User: A lysine on one of the target's strands, paired with an antibody aspartate, is the landmark of this site. The target is serine O-acetyltransferase from Clostridium perfringens, and the binder is an antibody Fv.

Target: MNRLKYKYGYEISSNAKIGEGFYIGHLGPIIINPKAKLGKNINISSGVTIGQQNRVDKKGYPTICDNVWIGANAIIVGNINIGKNVLIAPGAYINFDVPDNSIVIGNPGIVKENKKATDGYLQYKI

Starting design: VH: QVQLVQSGAEVKKPGASVKVSCKASGYTYTSYDIHWVRQAPGQGLEWMGRIFTPNGNTKYAPRLQDRVTMTRDTSTSTVYMELSSLRSEDTAVYYCASPSVSGDYWGQGTTVTVSS VL: DVVMTQSPLSLPVTLGQPASISCKSSQSLRSEYGLYDVNWFQQRPGQSPRRLIYQDDDRDPGVPDRFSGSGSGTDFTLKISRVEAEDVGVYYCLQDDIQSLLFGQGTRLEIK

This is the structural model for those sequences.
């Protein structure tokens, strides 16, 4: 793990709770806080941060449910819940709860609910 | 269950402003987007704009963007629509709405009458 | 500048017969993430609008299965397999863009 951290910029603790079907699509910096919880079939691109928030009402770490695709350079922070079947577009900033069946776009993030949110995006889904 | 409850009817003179409130109650995770839609007598539905309540991000219909402002008060789960420089053509029923995958929620409507 | 155009604008129908309402967009409604979809709303006399169909062809809870939506690209259709007296009202198609709602002009359905 340390060699990959220095060479490729991955910072993923062995203590992180990550479900089956975890997929990293590209080499590059990825930071996952050790107290974050990731469900099944999480796909992550490079430049993603899943991190802590230290302020007031969202202090803590994210919980991410099953079947979530996380685009390049997305930032997910705080004591928030990301629902099932969520597509997080590249570069999105999320510090709020995201319901099941959603697409999140932009910085600051905007949610659109969609039953087909991750259709065609998840790799090696189980 | 989620309800959207709007403020009461208003009568205004041309040139005045009106501010309509929409309070969300019940299960709140499905009410992140609040749209405002108006309907003039005998006419169809016209989208005015929307507010994304977690961060206050807004988008307005181009024809109204000079006169409409949408805000929210997260402590009371209330959004507001203010329309300025009122004209007789602004006479309509104004709805707040949150149509989403998890549910279709509409306020009861607020009648705004603009007359001399 | 997407425009949603409905036809017909007035639709008299014999009770028990099928009805079909067309909605055309001026541009194709598919985005990179599938963010654009078409919804259908019913407004009965004196009431707020009520959604029947979302995401092109999904029925809302409590909507009878005689209502169905279909279409792709620029052409969308709401069908009522057998019109009932309670179906009288105005029907709107709506494009749900991530940030905006674009309504058609409405179709008035009447029993003749």
């Amino acid at each position: 793990m340390n060699r990959l951290k220095y060479k490729y910029g991955y910072e993923i603790s062995s203590n992180a709770k990550i479900g089956e079907g975890f997929y990293i699509g590209h080499l590059g910096p990825i930071i996952i806080n050790p107290k974050a919880k990731l469900g099944k079939n999480i796909n992550i691109s490079s430049g993603v941060t899943i991190g802590q928030q230290n302020r007031v009402d969202k202090k803590g770490y994210p919980t991410i449910c099953d079947n979530v695709w996380i685009g390049a350079n997305a930032i997910i922070v705080g004591n928030i819940n990301i629902g099932k079947n969520v597509l997080i577009a590249p570069g999105a900033y999320i510090n709020f709860d995201v319901p099941d069946n959603s697409i999140v776009i932009g910085n600051p993030g905007i949610v659109k609910e969609n039953k087909k949110a991750t259709d065609g995006y998840l790799q090696y889904k189980i | 269950q989620v309800q959207l409850v709007q403020s009461g009817a208003e009568v205004k003179k041309p040139g005045a402003s009106v501010k309509v409130s929409c309070k969300a109650s019940g299960y709140t995770y499905t009410s992140y987007d609040i749209h405002w839609v108006r309907q003039a007598p005998g006419q169809g539905l016209e989208w005015m704009g929307r507010i994304f309540t977690p961060n206050g991000n807004t988008k307005y219909a181009p024809r109204l963007q000079d006169r409409v402002t949408m805000t929210r008060d997260t402590s009371t789960s209330t959004v507001y629509m203010e329309l300025s420089s009122l004209r007789s053509e602004d006479t309509a029923v104004y709805y707040c709405a949150s149509p989403s995958v998890s549910g279709d929620y509409w306020g009861q409507g607020t009648t705004v009458t603009v007359s001399s | 500048d997407v425009v949603m155009t409905q036809s017909p604008l007035s639709l008299p129908v014999t009770l028990g017969q099928p009805a079909s309402i067309s909605c055309k967009s001026s541009q194709s409604l598919r985005s990179e993430y599938g963010l654009y979809d078409v919804n259908w709303f019913q407004q009965r006399p004196g009431q707020s609008p009520r959604r029947l169909i979302y995401q092109d062809d999904d029925r809302d809870p409590g909507v009878p299965d005689r209502f169905s939506g279909s279409g792709s690209g620029t052409d969308f259709t709401l069908k009522i397999s057998r019109v009932e007296a309670e179906d009288v009202g105005v029907y709107y198609c709506l494009q749900d863009d991530i940030q905006s709602l674009l309504f058609g002009q409405g179709t008035r359905l009447e029993i003749k």

How should I read the comparisons?

Reply: Every structure and binding effect here is computed, not measured. H: and L: mark the antibody's heavy and light chains, each numbered sequentially; unprefixed residues, like that lysine, Lys112, are the target's. Each design is compared with the working design, the best so far.

User: What comes of glutamate in place of L:Tyr33, glycine in place of L:Leu35 and glutamate in place of L:Ile98?

Reply: This design is predicted to bind far worse, with no reliable pose. The original CDR-L1 and CDR-L3 side chains cover Leu87, Ala89, Ile103, Ile105 and Tyr121. Charges and a glycine probably suit that greasy patch poorly, though no single replacement can be blamed.

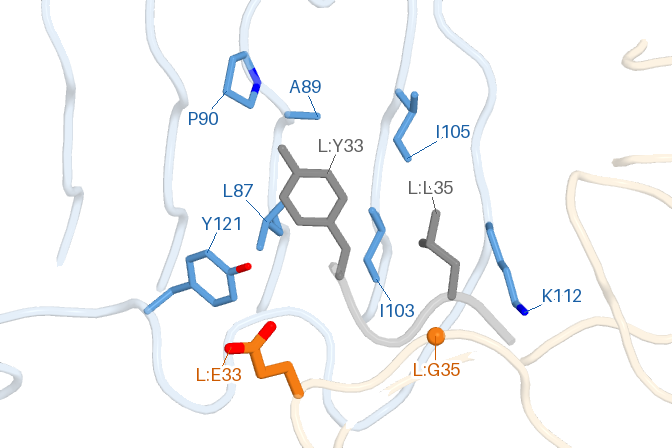
Glutamate in place of L:Tyr33 and glycine in place of L:Leu35, overlaid on the earlier pose near Leu87, Ile103 and Ile105, with old side chains gray, new ones orange and target residues blue. In every panel, a dashed line is a polar contact in that particular model; the text goes by what most predictions agree on, which may be fewer bonds.

User: And alanine in place of L:Tyr36, in CDR-L1?

Reply: It is predicted to be harmless. Neither side chain holds a lasting contact with the target, so the ring seems dispensable.

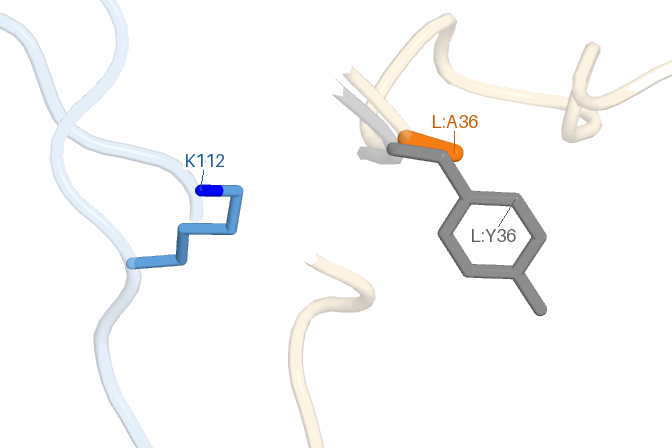
Alanine in place of L:Tyr36, with Lys112.

User: What about tyrosine in place of H:Val101, in CDR-H3, with aspartate in place of L:Ile98?

Reply: The pair is predicted to be severely damaging, leaving the pose uncertain. The valine rests against Glu113 and Asn114, the isoleucine against Ile105 and Lys112. An acid may again be unwelcome beside Ile105, but the tyrosine could contribute.

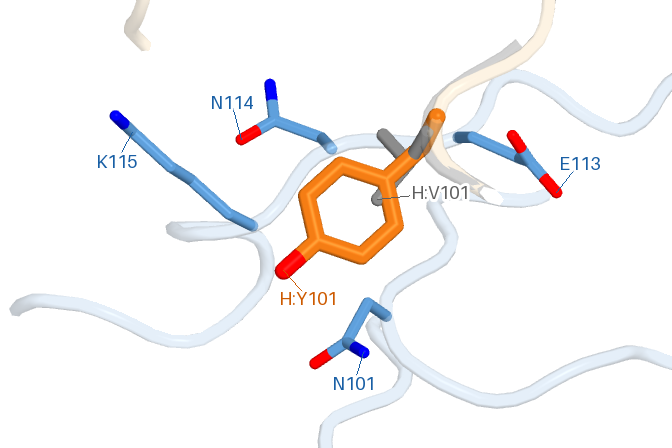
Tyrosine in place of H:Val101, with Glu113 and Asn114.

User: Suppose CDR-L1 takes arginine in place of L:Tyr33, methionine in place of L:Leu35 and asparagine in place of L:Tyr36.

Reply: That ranks about the same. Arginine only grazes the tyrosine's patch, methionine loses the leucine's hold on Ile103 and Ile105, and asparagine stays uninvolved. New backbone hydrogen bonds from H:Val101 and H:Ser102 to Glu113 may compensate.

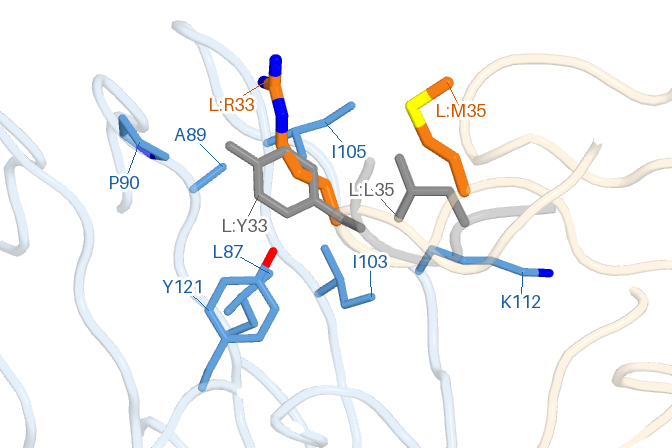
Arginine in place of L:Tyr33 and methionine in place of L:Leu35, with Leu87, Ile103 and Tyr121.

User: How does leucine in place of H:Val101 fare?

Reply: It is predicted to boost binding, and this becomes the working design. Leucine meets the same Glu113 and Asn114, perhaps fitting better with its longer reach. H:Ser31 also gains a hydrogen bond to the Asp97 backbone.

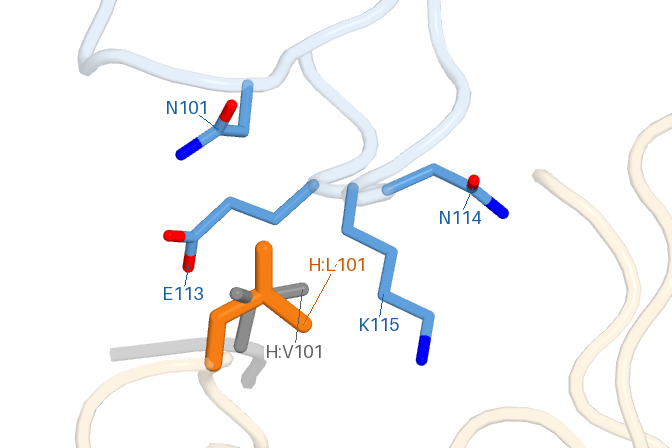
Leucine in place of H:Val101, with Glu113 and Asn114.

User: And next door, threonine in place of H:Ser100?

Reply: Predicted binding is essentially unchanged. Both residues merely brush Glu113, so the extra methyl apparently adds nothing.

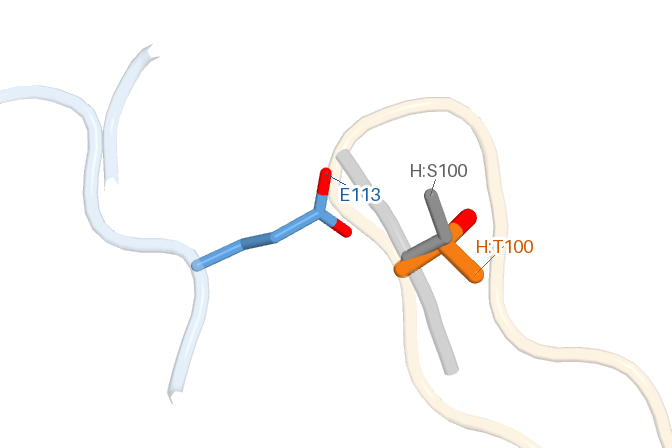
Threonine in place of H:Ser100, with Glu113.

User: What does lysine in place of H:Asn55 do in CDR-H2?

Reply: It is predicted to diminish binding sharply. Lysine reaches Asn95 and Phe96 but gives up the asparagine's hydrogen bond to the Gly109 backbone. H:Pro54 loses Phe96, and H:Asn57 its bond to the Pro108 backbone, suggesting that the short amide positions the whole loop.

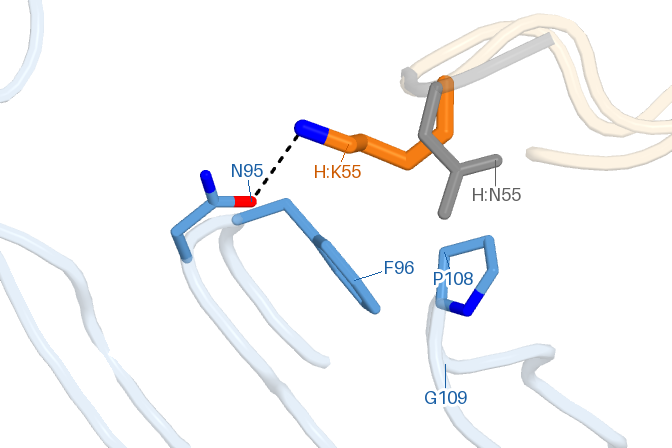
Lysine in place of H:Asn55, with Asn95, Phe96 and Gly109.

User: What about aspartate in place of H:Asn57?

Reply: The design ranks worse. Asparagine bonds to the Pro108 backbone and lies against Ile110, whereas aspartate just skims Pro108, plausibly because it cannot donate a hydrogen bond. H:Arg50 and H:Phe52 also lose Ile110, and H:Asn55 loses Gly109.

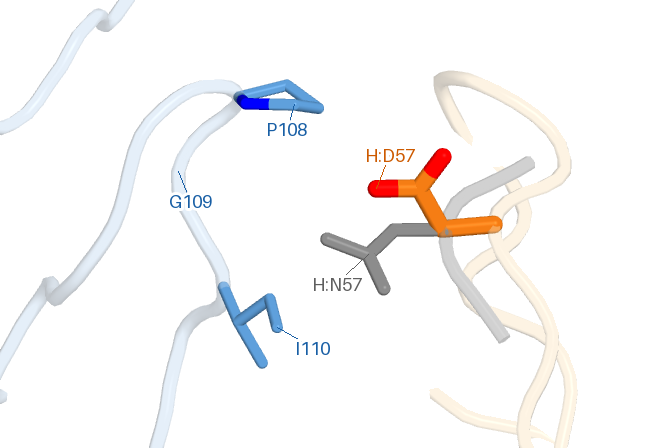
Aspartate in place of H:Asn57, with Pro108 and Ile110.

User: Take tryptophan in place of H:Tyr29 and phenylalanine in place of H:Asp33, both in CDR-H1, plus serine in place of L:Leu35.

Reply: Together they are predicted to be very harmful. Neither new ring settles on the target, so the tyrosine's contact with Pro99 and the aspartate's faint one with Val111 disappear. Serine trades Ile103 and Asn114 for glancing contacts, and CDR-H2 loosens from Ile110. The added bulk may displace the heavy chain.

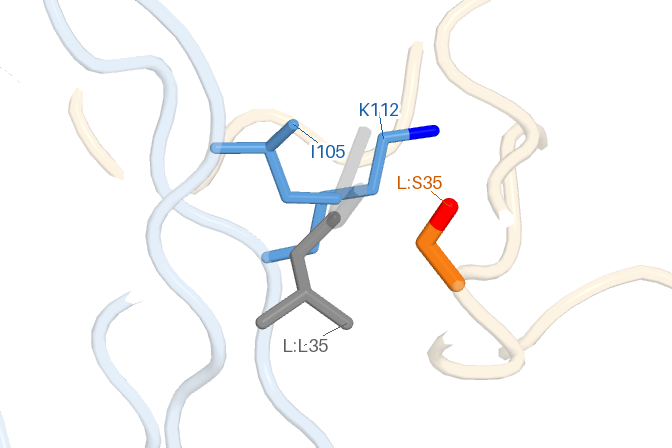
Serine in place of L:Leu35, with Ile105 and Lys112, the old binder overlaid on the new pose.

User: How about phenylalanine in place of H:Tyr29, leucine in place of H:Pro99 and valine in place of H:Leu101?

Reply: This combination is predicted to bind worse. Phenylalanine loses the target's Pro99, and leucine loses the proline's slight touch on Glu113. Valine keeps Glu113 but not Asn114. Undoing the earlier gain at H:101 probably explains part of the decline.

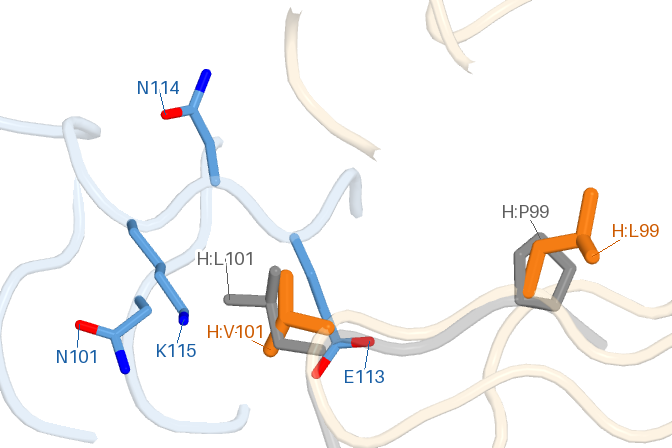
Valine in place of H:Leu101 and leucine in place of H:Pro99, with Glu113 and Asn114.

User: And phenylalanine in place of L:Leu35?

Reply: It is predicted to be tolerated, without gain. The ring keeps the leucine's partners, Ile103 and Asn114, so there appears to be room for it.

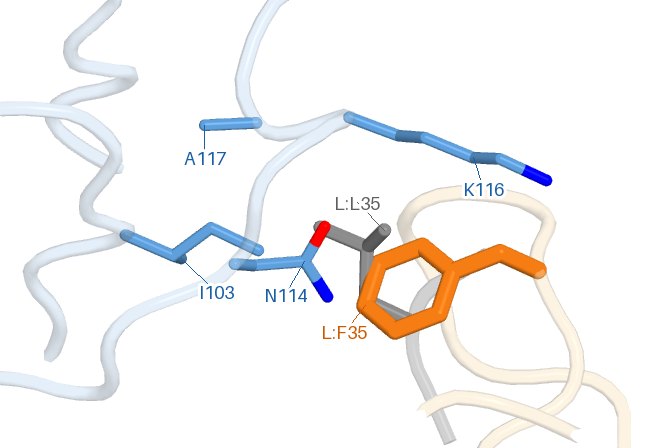
Phenylalanine in place of L:Leu35, with Ile103 and Asn114.

User: What of phenylalanine in place of H:Leu101?

Reply: It ranks about level, so leucine stays. The ring adds Asn101, Lys115 and a backbone hydrogen bond to Glu113, but L:Gln55 loses its bond to Asn114, possibly cancelling the benefit.

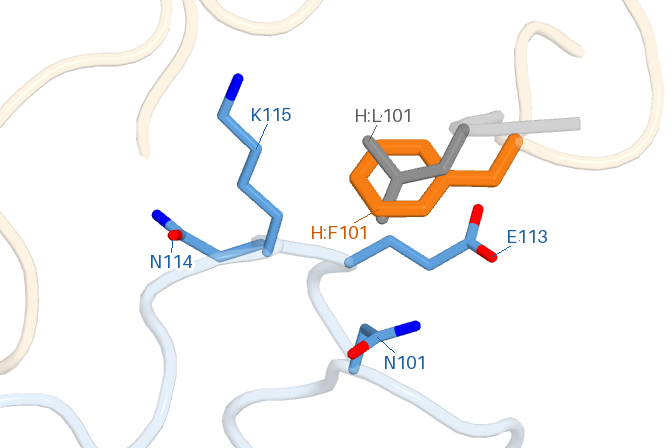
Phenylalanine in place of H:Leu101, with Asn101, Glu113, Asn114 and Lys115.

User: What follows from leucine in place of H:Pro54, in CDR-H2, with phenylalanine in place of L:Tyr33?

Reply: The design ranks far worse, and no dependable pose emerges. Proline sits against Phe96, tyrosine against Leu87, Ala89 and Pro90. Leucine may crowd Phe96, or the missing hydroxyl may matter, though arginine is tolerated at L:33 in another combination.

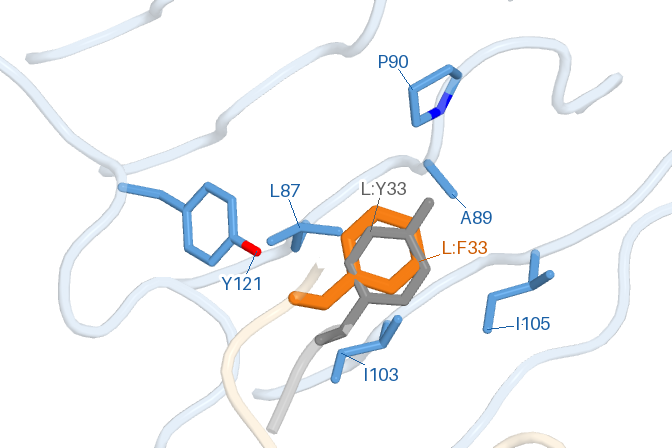
Phenylalanine in place of L:Tyr33, with Leu87, Ala89 and Pro90.

User: Consider serine in place of H:Asp33, threonine in place of L:Leu35 and alanine in place of L:Tyr36.

Reply: These are predicted to be advantageous, and all three enter the working design. Threonine keeps Ile103, loses Asn114 and hydrogen-bonds through its backbone to Lys112. Serine drops the faint Val111 contact, alanine grazes Lys112, and L:Tyr33 gains Trp69. Smaller residues may let the loops settle closer. Alanine alone is neutral earlier, and the credit cannot be divided.

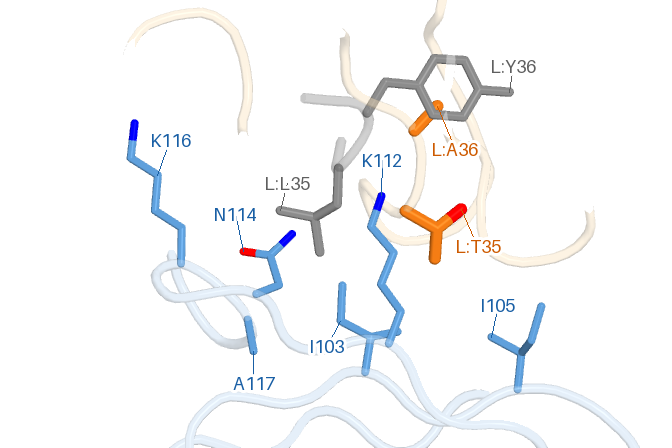
Threonine in place of L:Leu35 and alanine in place of L:Tyr36, with Ile103, Lys112 and Asn114.

User: In this setting, what does threonine in place of H:Ser100 do?

Reply: Again it is predicted to be harmless, and serine stays. The serine's hydrogen bond to Glu113 fades to a touch, while H:Tyr29 picks one up, perhaps an even exchange.

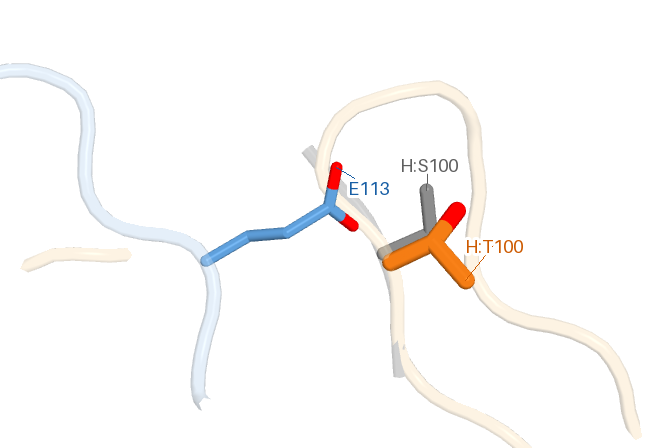
Threonine in place of H:Ser100, with Glu113.

User: And alanine in place of H:Pro54 with leucine in place of H:Pro99?

Reply: The pair is predicted to be helpful, and both are kept. Alanine preserves the Phe96 contact, leucine has no stable partner, and Glu113 bonds to H:Tyr29 instead of H:Ser100. Removing prolines may relax the loops, but the contacts do not clearly explain the gain, and the same leucine appears in a poorer design.

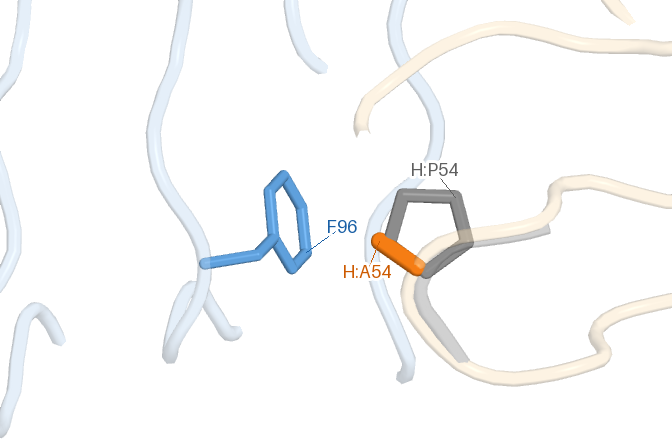
Alanine in place of H:Pro54, with Phe96.

User: Which design is best overall?

Reply: That one, which ranks far better than the start and has a confidently predicted interface. It carries H:Ser33, H:Ala54, H:Leu99, H:Leu101, L:Thr35 and L:Ala36.

Final design: VH: QVQLVQSGAEVKKPGASVKVSCKASGYTYTSYSIHWVRQAPGQGLEWMGRIFTANGNTKYAPRLQDRVTMTRDTSTSTVYMELSSLRSEDTAVYYCASLSLSGDYWGQGTTVTVSS VL: DVVMTQSPLSLPVTLGQPASISCKSSQSLRSEYGTADVNWFQQRPGQSPRRLIYQDDDRDPGVPDRFSGSGSGTDFTLKISRVEAEDVGVYYCLQDDIQSLLFGQGTRLEIK

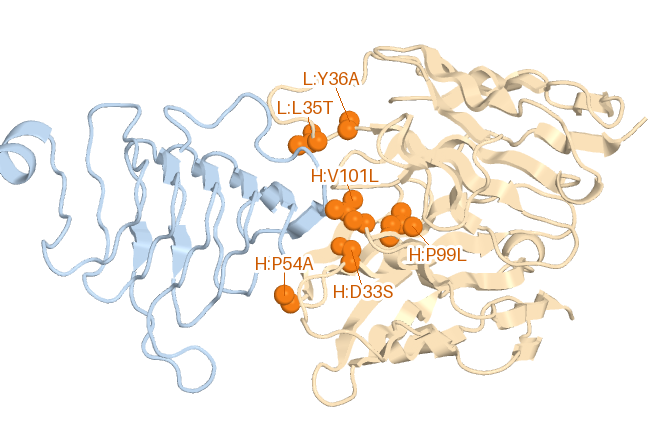
The final complex, with the target pale blue, the binder pale orange and side chains that differ from the start as orange spheres.

User: So what does this target want?

Reply: The predictions favor short amides at H:55 and H:57 for the backbone of Gly109 and Pro108, with H:Phe52 covering Phe96, Ile110 and Val111. They favor leucine or phenylalanine over valine at H:101, beside Glu113 and Asn114. The best design also keeps a small residue at H:54, tyrosines at H:29 and L:33, and nonpolar L:Ile98 against Ile105. L:Asp37 and L:Asp96 pair with Lys112, and L:Asp58 with Lys115, though no replacement tests these salt bridges. L:35, L:36 and H:100 allow some variety.

The clearest things to avoid are lysine at H:55 and aspartate at H:57. Acids at L:98, larger rings in CDR-H1 and leucine at H:54 are suspect too, though they appear only in combinations.